A nanobody on an FAD-binding domain: how substitutions change the predicted fit

The target is an FAD-binding FR-type domain-containing protein from an Actinomycetales bacterium, and the binder is a nanobody of 125 residues, numbered sequentially along the chain. No binding has been measured here: every structure and every outcome below is computed.

Target sequence: MTVAASLAITARAAGFIARTKVMFARPVVEIGGIVHEFNWLTTHRFVMRPGPQRITVYFKRKESTGAHATTTIDVLPGETVHLVATLEGKGRFSLKMRRDRMDPRTADRAV
Starting nanobody: QVQLQESGGGLVQAGGSLRLSCAASGRTFSKYDVGWFRQAPGKEREFVAAIDSDGDDTKYVDSVKGRFTISRDNSKNTVYLEMNSLKPEDTAVYYCGADKDDGLFSLLEGDFDYWGQGTQVTVSS

The predicted pose of the binder on its target:
Amino acid sequence: MTVAASLAITARAAGFIARTKVMFARPVVEIGGIVHEFNWLTTHRFVMRPGPQRITVYFKRKESTGAHATTTIDVLPGETVHLVATLEGKGRFSLKMRRDRMDPRTADRAV
Amino acid sequence: QVQLQESGGGLVQAGGSLRLSCAASGRTFSKYDVGWFRQAPGKEREFVAAIDSDGDDTKYVDSVKGRFTISRDNSKNTVYLEMNSLKPEDTAVYYCGADKDDGLFSLLEGDFDYWGQGTQVTVSS
């Protein structure tokens, strides 16, 4: 394995009030069948295989889950894809992908 | 319907203590998560502390950990905020807010289900 890919995910609720409402729930991301509980408002980085990966985000409170949202991201070797999962007022996650801008000078050094 | 009333605010010297109460009328708190929030002049409202509907879990903003304690007595429909070691930066209007705890799908499309009117806390140097 020469160069891994990464997903950096941040989960948030839209607006001040919604963030407070989810305080007793935990965000969860499933990456290629592996489940990860994490924390609101903190960016968590997960190493993953390059290429297309199925990502599912939901939340969990006690024994209940909800607001499942699924997307596929295609991550290049050495790339970090940033995913912002925003819990909207209708009880659904909105998933926004943002890629890091590769510095051409840095990319040249990596070769 | 639920009406929330805060009480227990006032003027206190730095290092002093106050206990705020958030009392509900009309319906029980036992189905509601409750939070305390504060707003100083010219600032946005900020989270202070919250307690889940059963009282099993609590959350605090870092700046009050170890100084403030949130608790509830569901038999009295009341949530408390004990504030110790008060500092001038704790000066604000304190509000309680309540939201129903069945909220896997009741996340905000607007505001909290209920808010109190607020109580002033002033901490002098």
């Amino acid at each position: 394995m020469t160069v891994a890919a990464s997903l950096a995910i941040t989960a948030r609720a839209a607006g001040f009030i919604a963030r407070t409402k989810v305080m007793f729930a935990r965000p969860v991301v499933e990456i290629g069948g592996i489940v990860h509980e994490f924390n609101w408002l903190t960016t968590h980085r997960f190493v993953m295989r390059p290429g297309p990966q199925r990502i599912t985000v939901y939340f969990k409170r006690k024994e209940s889950t909800g607001a499942h949202a699924t997307t596929t991201i295609d991550v290049l070797p050495g790339e970090t894809v940033h995913l912002v999962a925003t819990l909207e007022g209708k009880g659904r996650f909105s998933l926004k992908m943002r890629r890091d801008r590769m510095d051409p000078r840095t990319a040249d050094r990596a070769v | 319907q639920v009406q929330l009333q805060e009480s227990g605010g006032g003027l206190v010297q730095a290092g002093g203590s106050l206990r705020l109460s958030c009392a509900a009328s009309g319906r029980t708190f036992s189905k509601y998560d409750v939070g305390w929030f504060r707003q100083a002049p010219g600032k946005e409202r900020e989270f202070v502390a919250a307690i889940d509907s059963d009282g099993d879990d609590t959350k605090y903003v870092d700046s009050v950990k170890g100084r403030f304690t949130i608790s509830r007595d569901n038999s009295k429909n009341t949530v408390y905020l004990e504030m110790n070691s008060l500092k001038p930066e704790d000066t604000a209007v304190y509000y309680c807010g309540a939201d129903k705890d069945d909220g896997l799908f009741s996340l905000l499309e607007g505001d909290f289900d209920y808010w109190g009117q607020g109580t002033q806390v002033t901490v002098s140097s």

The starting nanobody sits across a mixed patch of the target. One side is greasy, formed by F16, I17, M23 and F24, with F59 further along; the other is basic, with K21, R61 and K62. The binder answers in kind. In CDR1, D33 touches F24 and forms a salt bridge with R61. In CDR2, D54 pairs with K62, while A50, D52, D57 and K59 gather around F24. CDR3 lies over K21 and F59, with D99 in a salt bridge to K21, L104, L107 and F112 making nonpolar contacts, and S106 giving a backbone hydrogen bond to K21. Framework residues F37, R45, F47 and W115 cover F16, I17, T20 and M23. Each candidate below is compared with the best design so far, which at the outset is this one.

The first candidate carries D99S, early in CDR3, where the aspartate forms a salt bridge with the target's K21. Once the D99S variant is considered, binding to the target is expected to stay about level with the best design so far, so the substitution is not kept. In the model, S99 still hydrogen-bonds to K21, and the binder's D101 picks up a salt bridge with R61. That new charge pairing may make up for the one lost.

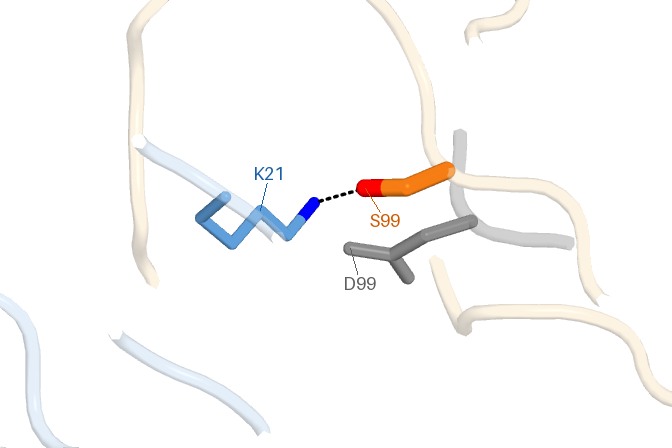
Close-up of D99S with the target's K21, showing the old side chain in gray, the new one in orange and the target in blue. Each close-up shows one of several predicted models, with close polar atoms joined by dashes; some don't hold up in repeat predictions, and the text doesn't count them.

The next candidate pairs G103L with L104V, in the middle of CDR3. G103 has no steady contact with the target, while L104 rests against F59, S64 and T65. With both substitutions in place, the binder plausibly binds the target better, and both are carried forward. L103 now lies against F59 and R61, while V104 keeps only a slight contact with T65. The likely gain is a nonpolar side chain at 103 where there was none, though the two changes are not separated.

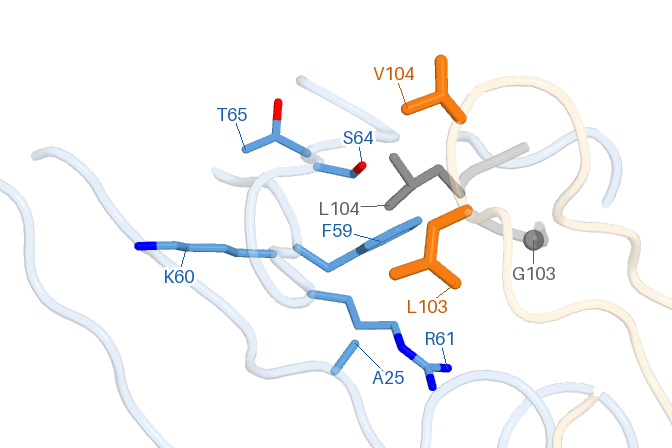
Close-up of G103L and L104V with the target's A25, F59, K60, R61, S64 and T65.

K59L comes next, in CDR2, where the lysine lies along M23 and F24 of the target. Once K59L is introduced, the binder is predicted to become a weaker one, and the substitution is dropped. L59 still meets M23 and F24, but the binder's R45 loses its contact with F16. Leucine removes a positive charge without adding a contact; beyond that, the contacts do not account for the drop.

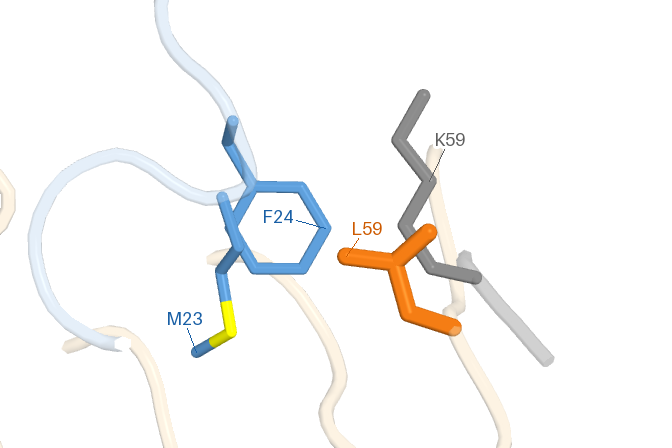
Close-up of K59L with the target's M23 and F24.

Another candidate combines L103G, V104G and L108S, all in CDR3. L103 covers F59 and R61, V104 grazes T65, and L108 lightly meets K21 and K90. Binding is expected to decrease relative to the best design so far, and the three changes are left out. The model gives no trustworthy placement for these residues, so their new contacts cannot be read. Stripping nonpolar side chains from the loop is a plausible cause, with no way to divide the blame.

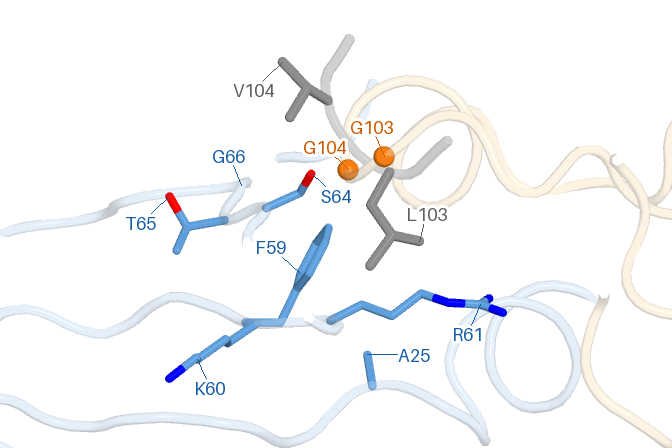
Close-up of L103G and V104G, with the variant laid onto the earlier design's pose and the target's A25, F59, K60, R61, S64, T65 and G66 drawn.

S53D places an acid in CDR2, where the serine makes only light contact with R61 and K62. With S53D in place, the binder plausibly binds the target worse, and the serine stays. Yet D53 is modelled in salt bridges with both R61 and K62, and its neighbor D52 gains one with K62. The contacts do not explain the loss; crowding another negative charge beside D52 and D54 may carry a cost.

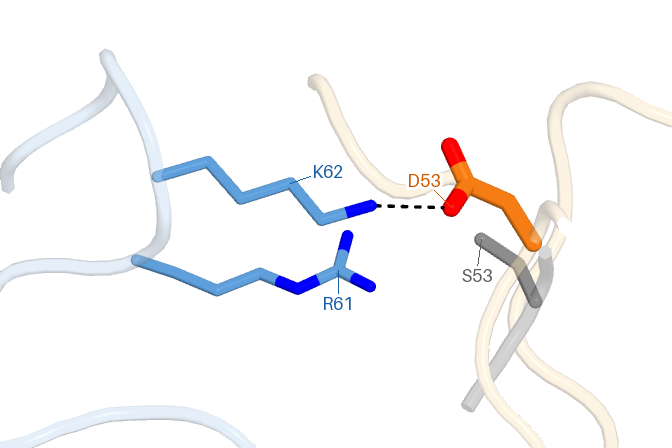
Close-up of S53D with the target's R61 and K62.

The following candidate joins L108I and D111G in CDR3. L108 touches K21 and K90 lightly, and D111 gives a backbone hydrogen bond to K21. Once the pair is introduced, the binder is predicted to be neither tighter nor weaker, and the pair is not adopted. The whole pose shifts. I108 still grazes K21, and G111 lies loosely near I17 and T20 without the hydrogen bond. F112 loses I17 and K21, while L103 gains S64 and F105 gains A18 and K21. These gains and losses may roughly cancel.

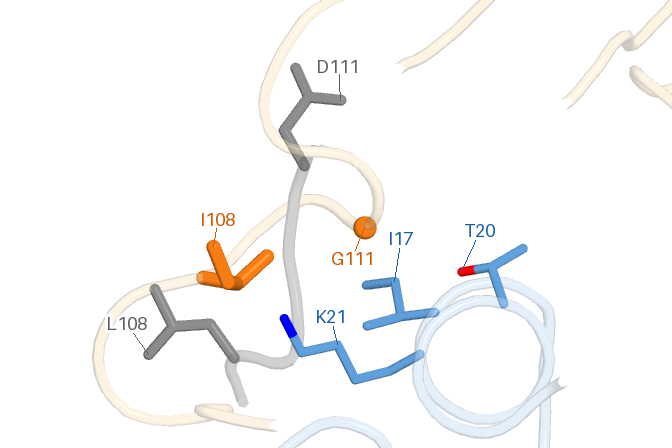
Close-up of L108I and D111G, with the old binder laid onto the new pose and the target's I17, T20 and K21 drawn.

D52W and L108D are tried together. D52, in CDR2, sits against F24, and L108 makes its light contact with K21 and K90. Binding is expected to decrease sharply relative to the best design so far, and neither change is kept. Neither new residue has a reliable modelled position. Replacing a small acid with a bulky aromatic in an occupied part of the interface may be disruptive, but the share owed to L108D is unknown.

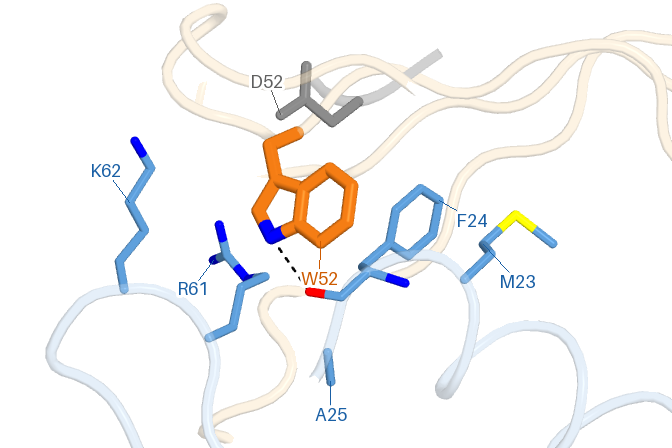
Close-up of D52W with the target's M23, F24, A25, R61 and K62.

L103F keeps position 103 nonpolar but makes it aromatic; the leucine there covers F59 and R61. With L103F in place, the binder plausibly binds the target about the same, so the leucine remains. F103 keeps both contacts and adds A25, and F105 gains K21. The extra contact brings no predicted benefit, perhaps because leucine already supplies the nonpolar surface needed here.

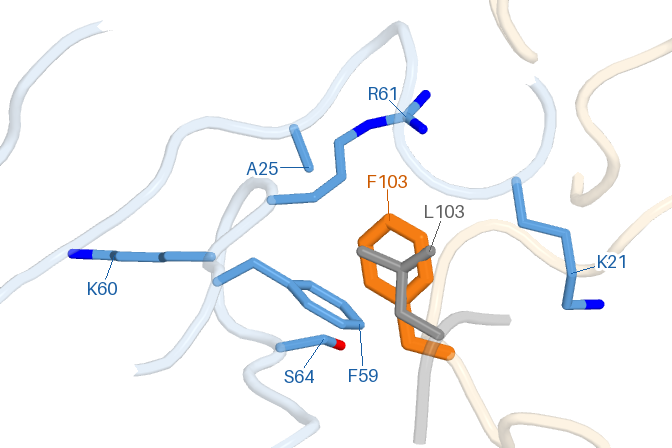
Close-up of L103F with the target's K21, A25, F59, K60, R61 and S64.

D33V and D52N together remove two acids. D33, in CDR1, touches F24 and holds a salt bridge with R61; D52 also lies against F24. Once both are introduced, the binder is predicted to become a weaker one, and both aspartates stay. The new residues cannot be placed with confidence. Valine cannot form a salt bridge with R61, which is a likely part of the loss, though D52N may contribute.

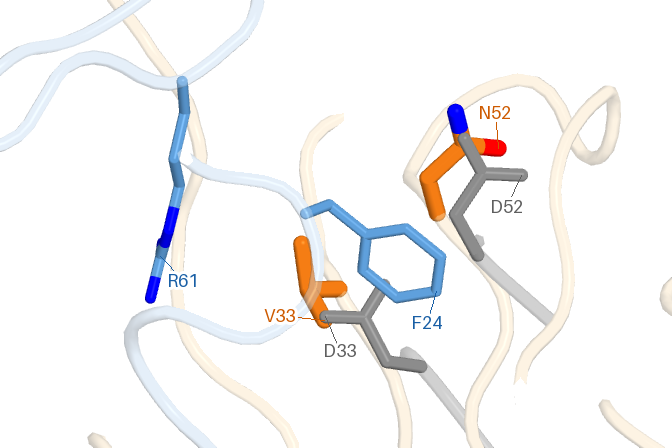
Close-up of D33V and D52N with the target's F24 and R61.

D33E tests the same CDR1 position alone, where the aspartate meets F24 and pairs with R61. Binding is expected to decrease sharply relative to the best design so far, and the change is rejected. Again the model offers no dependable pose. Glutamate keeps the negative charge but is longer, so size as well as charge seems to matter at this position.

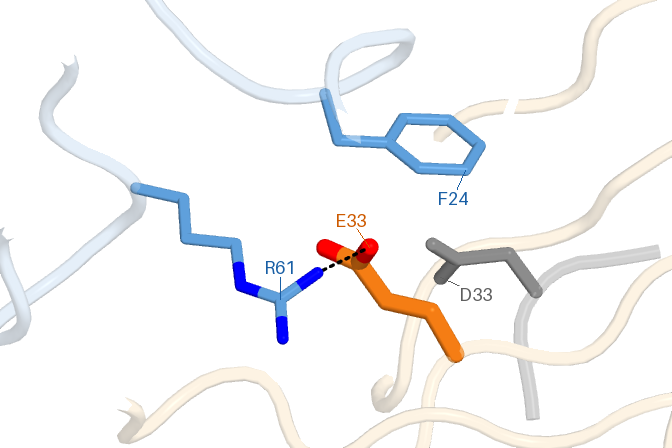
Close-up of D33E with the target's F24 and R61.

L107I is a subtle change in CDR3. L107 covers K21, V22 and F59, and its backbone hydrogen-bonds to the backbone of the target's G91. With L107I in place, the binder plausibly binds the target about the same, and the leucine is retained. I107 keeps only K21 among those contacts, and R45 loses F16. The thinner contact list does not explain a level result; the two side chains are, at least, similar in size and greasiness.

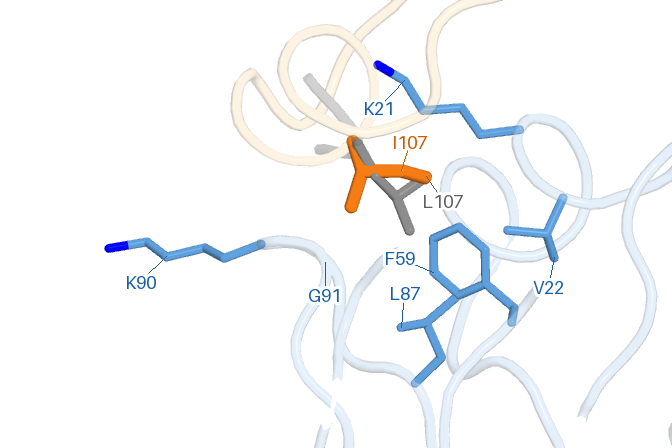
Close-up of L107I with the target's K21, V22, F59, L87, K90 and G91.

A broader candidate makes L103G, L107P and F112L at once, all in CDR3. L103 covers F59 and R61; L107 covers K21, V22 and F59 and bonds to G91; F112 sits on I17, T20 and K21. Once all three are introduced, the binder is predicted to be neither tighter nor weaker, and the set is not carried forward. The pose shifts: G103 has no lasting contact, P107 keeps K21 and L112 keeps T20. These reduced contacts do not explain why the prediction holds level, and the effects of the three cannot be told apart.

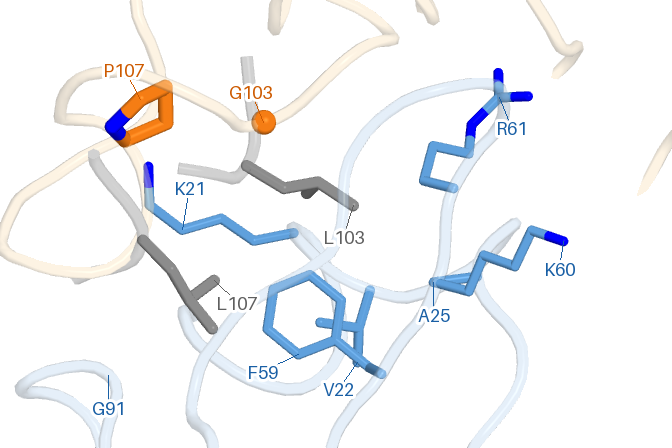
Close-up of L107P and L103G with the target's K21, V22, A25, F59, K60, R61 and G91.

K59L returns, now joined by F112L. K59 lies along M23 and F24, and F112 along I17, T20 and K21. Binding is expected to decrease relative to the best design so far, and both original residues stay. Neither leucine has a trustworthy placement. K59L alone was already predicted to weaken binding, so it may account for much of this; the part played by F112L remains open.

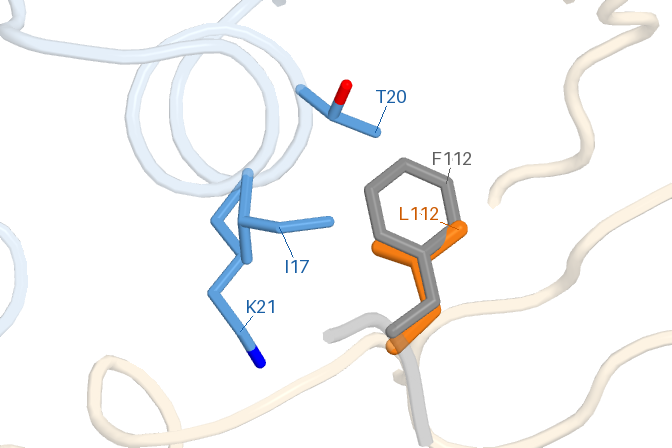
Close-up of F112L with the target's I17, T20 and K21.

F112W enlarges the aromatic ring at the end of CDR3, where the phenylalanine covers I17, T20 and K21. With F112W in place, the binder plausibly binds the target better, and the tryptophan is carried forward. W112 hydrogen-bonds to T20 and covers T20, K21 and M23. F47 gains F16 while R45 loses it. Tryptophan offers both a broader aromatic surface and a polar group that phenylalanine lacks, which probably explains the gain.

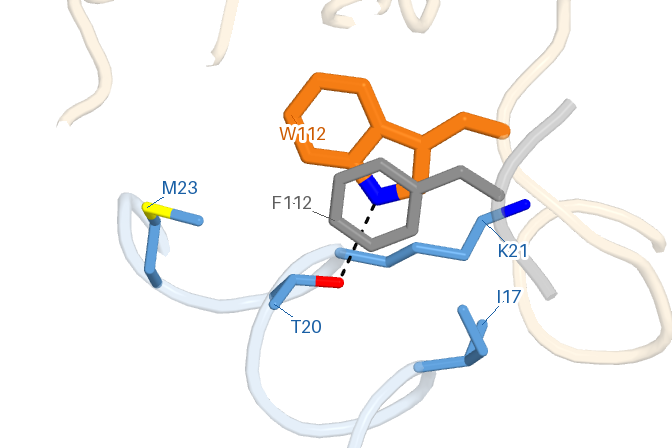
Close-up of F112W with the target's I17, T20, K21 and M23.

E109S is also in CDR3, where the glutamate only brushes G89. Once E109S is introduced, the binder is predicted to become a tighter one, and the serine is kept. S109 hydrogen-bonds to K21 through both its side chain and its backbone. Nearby, L103 gives up R61 but gains K21 and V22, and V104 gains F59. A small polar residue seems to let the loop settle more closely around K21.

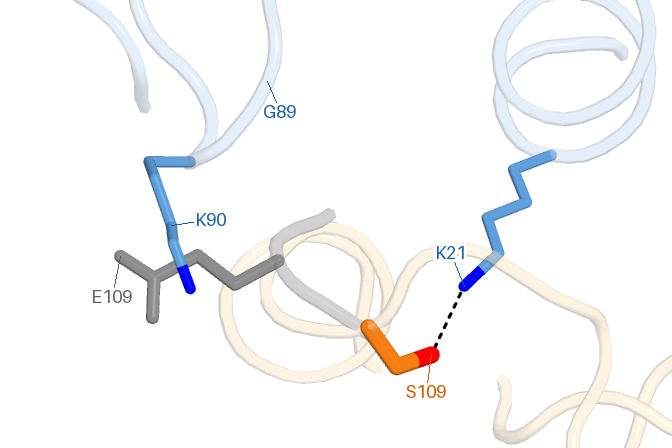
Close-up of E109S with the target's K21, G89 and K90.

Next come L107S and W112F. L107 now covers K21, F59, L87 and G91, while W112 covers I17, T20 and K21 and hydrogen-bonds to T20. Binding is expected to decrease relative to the best design so far, and both changes are discarded. The pose shifts, leaving S107 with a faint contact to G89 and F112 with T20 alone. K100 and D102 form new bonds to K21, but L103 and V104 lose K21, V22 and F59. Less nonpolar cover is the likely reason, and the loss of tryptophan fits the earlier gain from F112W, though L107S may share the blame.

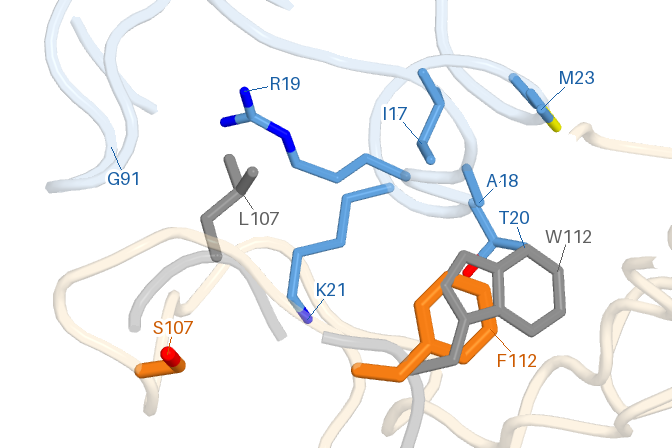
Close-up of W112F and L107S with the target's I17, A18, R19, T20, K21, M23 and G91.

L103W puts a large aromatic in mid-CDR3, where the leucine now touches K21, V22 and F59. With L103W in place, the binder plausibly binds the target worse, and the leucine stays. W103 meets A25, F59 and R61 instead, giving up K21 and V22, and V104 loses F59. The tryptophan is probably too bulky for the arrangement that leucine allows.

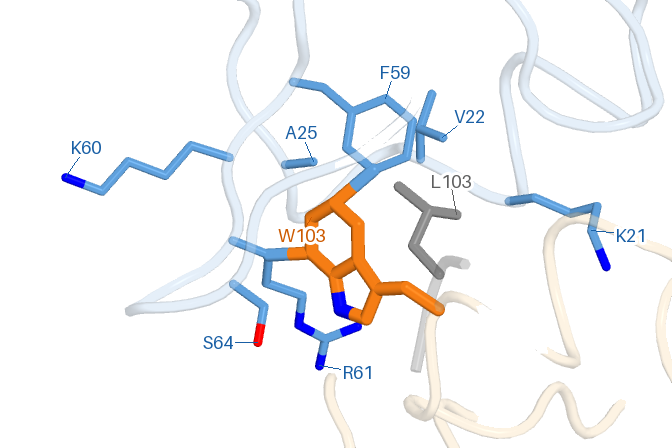
Close-up of L103W with the target's K21, V22, A25, F59, K60, R61 and S64.

I51L in CDR2 and D111Y in CDR3 are tried together. I51 lightly touches F24, and D111 gives its backbone hydrogen bond to K21. Once both are introduced, the binder is predicted to become a much weaker one, and neither is kept. L51 behaves much as before. Y111 keeps the backbone bond and adds I17, but D99 loses its nonpolar contact with K21, and L103 loses K21 and V22. The bulk of tyrosine may disturb its neighbors, though the pair leaves this unproven.

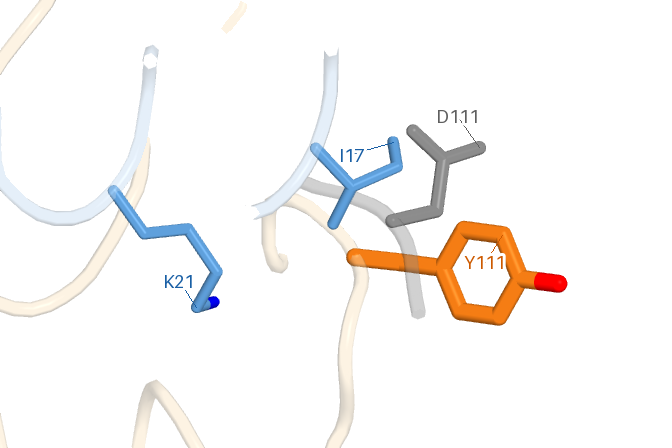
Close-up of D111Y with the target's I17 and K21.

A CDR2 candidate combines A50I, I51V and T58S. A50 sits against M23 and F24, while I51 and T58 each touch F24 lightly. Binding is expected to increase relative to the best design so far, and all three are carried forward. I50 keeps M23 and F24, V51 and S58 keep their light contacts, and the backbone of D101 gains a hydrogen bond to R61. The larger nonpolar side chain at 50 probably suits the greasy M23 and F24 surface, but the three changes are not separated.

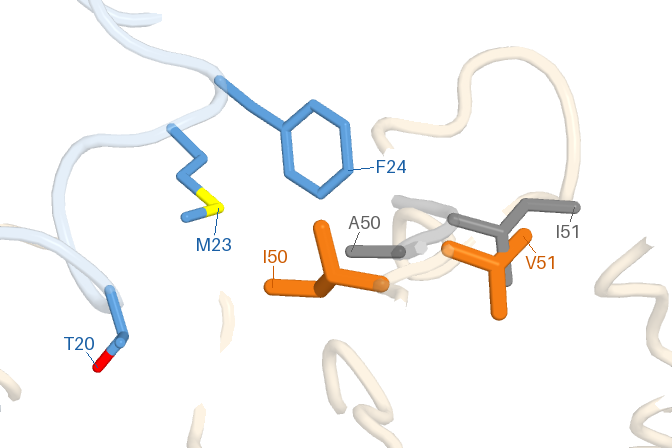
Close-up of A50I and I51V with the target's T20, M23 and F24.

That candidate is the best design overall, and it is predicted to bind far better than the starting nanobody, with a confidently modelled interface. It carries A50I, I51V, T58S, G103L, L104V, E109S and F112W.

Final nanobody: QVQLQESGGGLVQAGGSLRLSCAASGRTFSKYDVGWFRQAPGKEREFVAIVDSDGDDSKYVDSVKGRFTISRDNSKNTVYLEMNSLKPEDTAVYYCGADKDDLVFSLLSGDWDYWGQGTQVTVSS

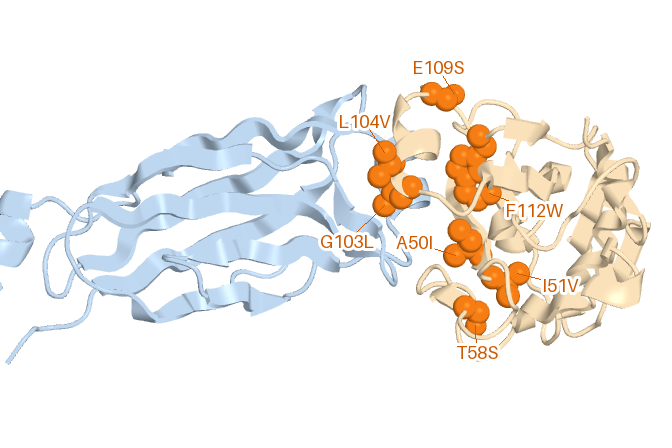
The whole final complex, with the target in pale blue, the binder in pale orange and the side chains that differ from the start shown as orange spheres.

Taken together, the predictions favor a binder that matches greasy surface with greasy side chains and places acids, sparingly, near the basic residues. Position 33 wants aspartate, beside F24 and R61: the longer glutamate is predicted to be much worse, and valine fares badly too, though only alongside D52N. Position 59 wants its lysine, since leucine is predicted to weaken binding even while touching the same residues. Around M23 and F24, isoleucine at 50 looks favorable, with the caveat that it arrives with two other changes. D52 is best left alone, although both tests there are combined ones.

In CDR3, position 103 suits a medium-sized nonpolar residue. Leucine does well, phenylalanine was no better when tried, and tryptophan is predicted to be worse. Position 112 favors tryptophan over phenylalanine, for its broad contact and its hydrogen bond to T20. Position 109 favors a small polar serine that can bond to K21. Position 107 tolerates isoleucine, while serine there appears only in a weaker pair. D99 can become serine without predicted loss, so that salt bridge to K21 is not strictly required.

Things to avoid are an added acid at 53, where new salt bridges bring no predicted gain, and, more tentatively, tyrosine at 111 and the loss of several nonpolar CDR3 side chains at once. More contacts do not reliably mean a better prediction; the shape and charge of the whole patch matter too.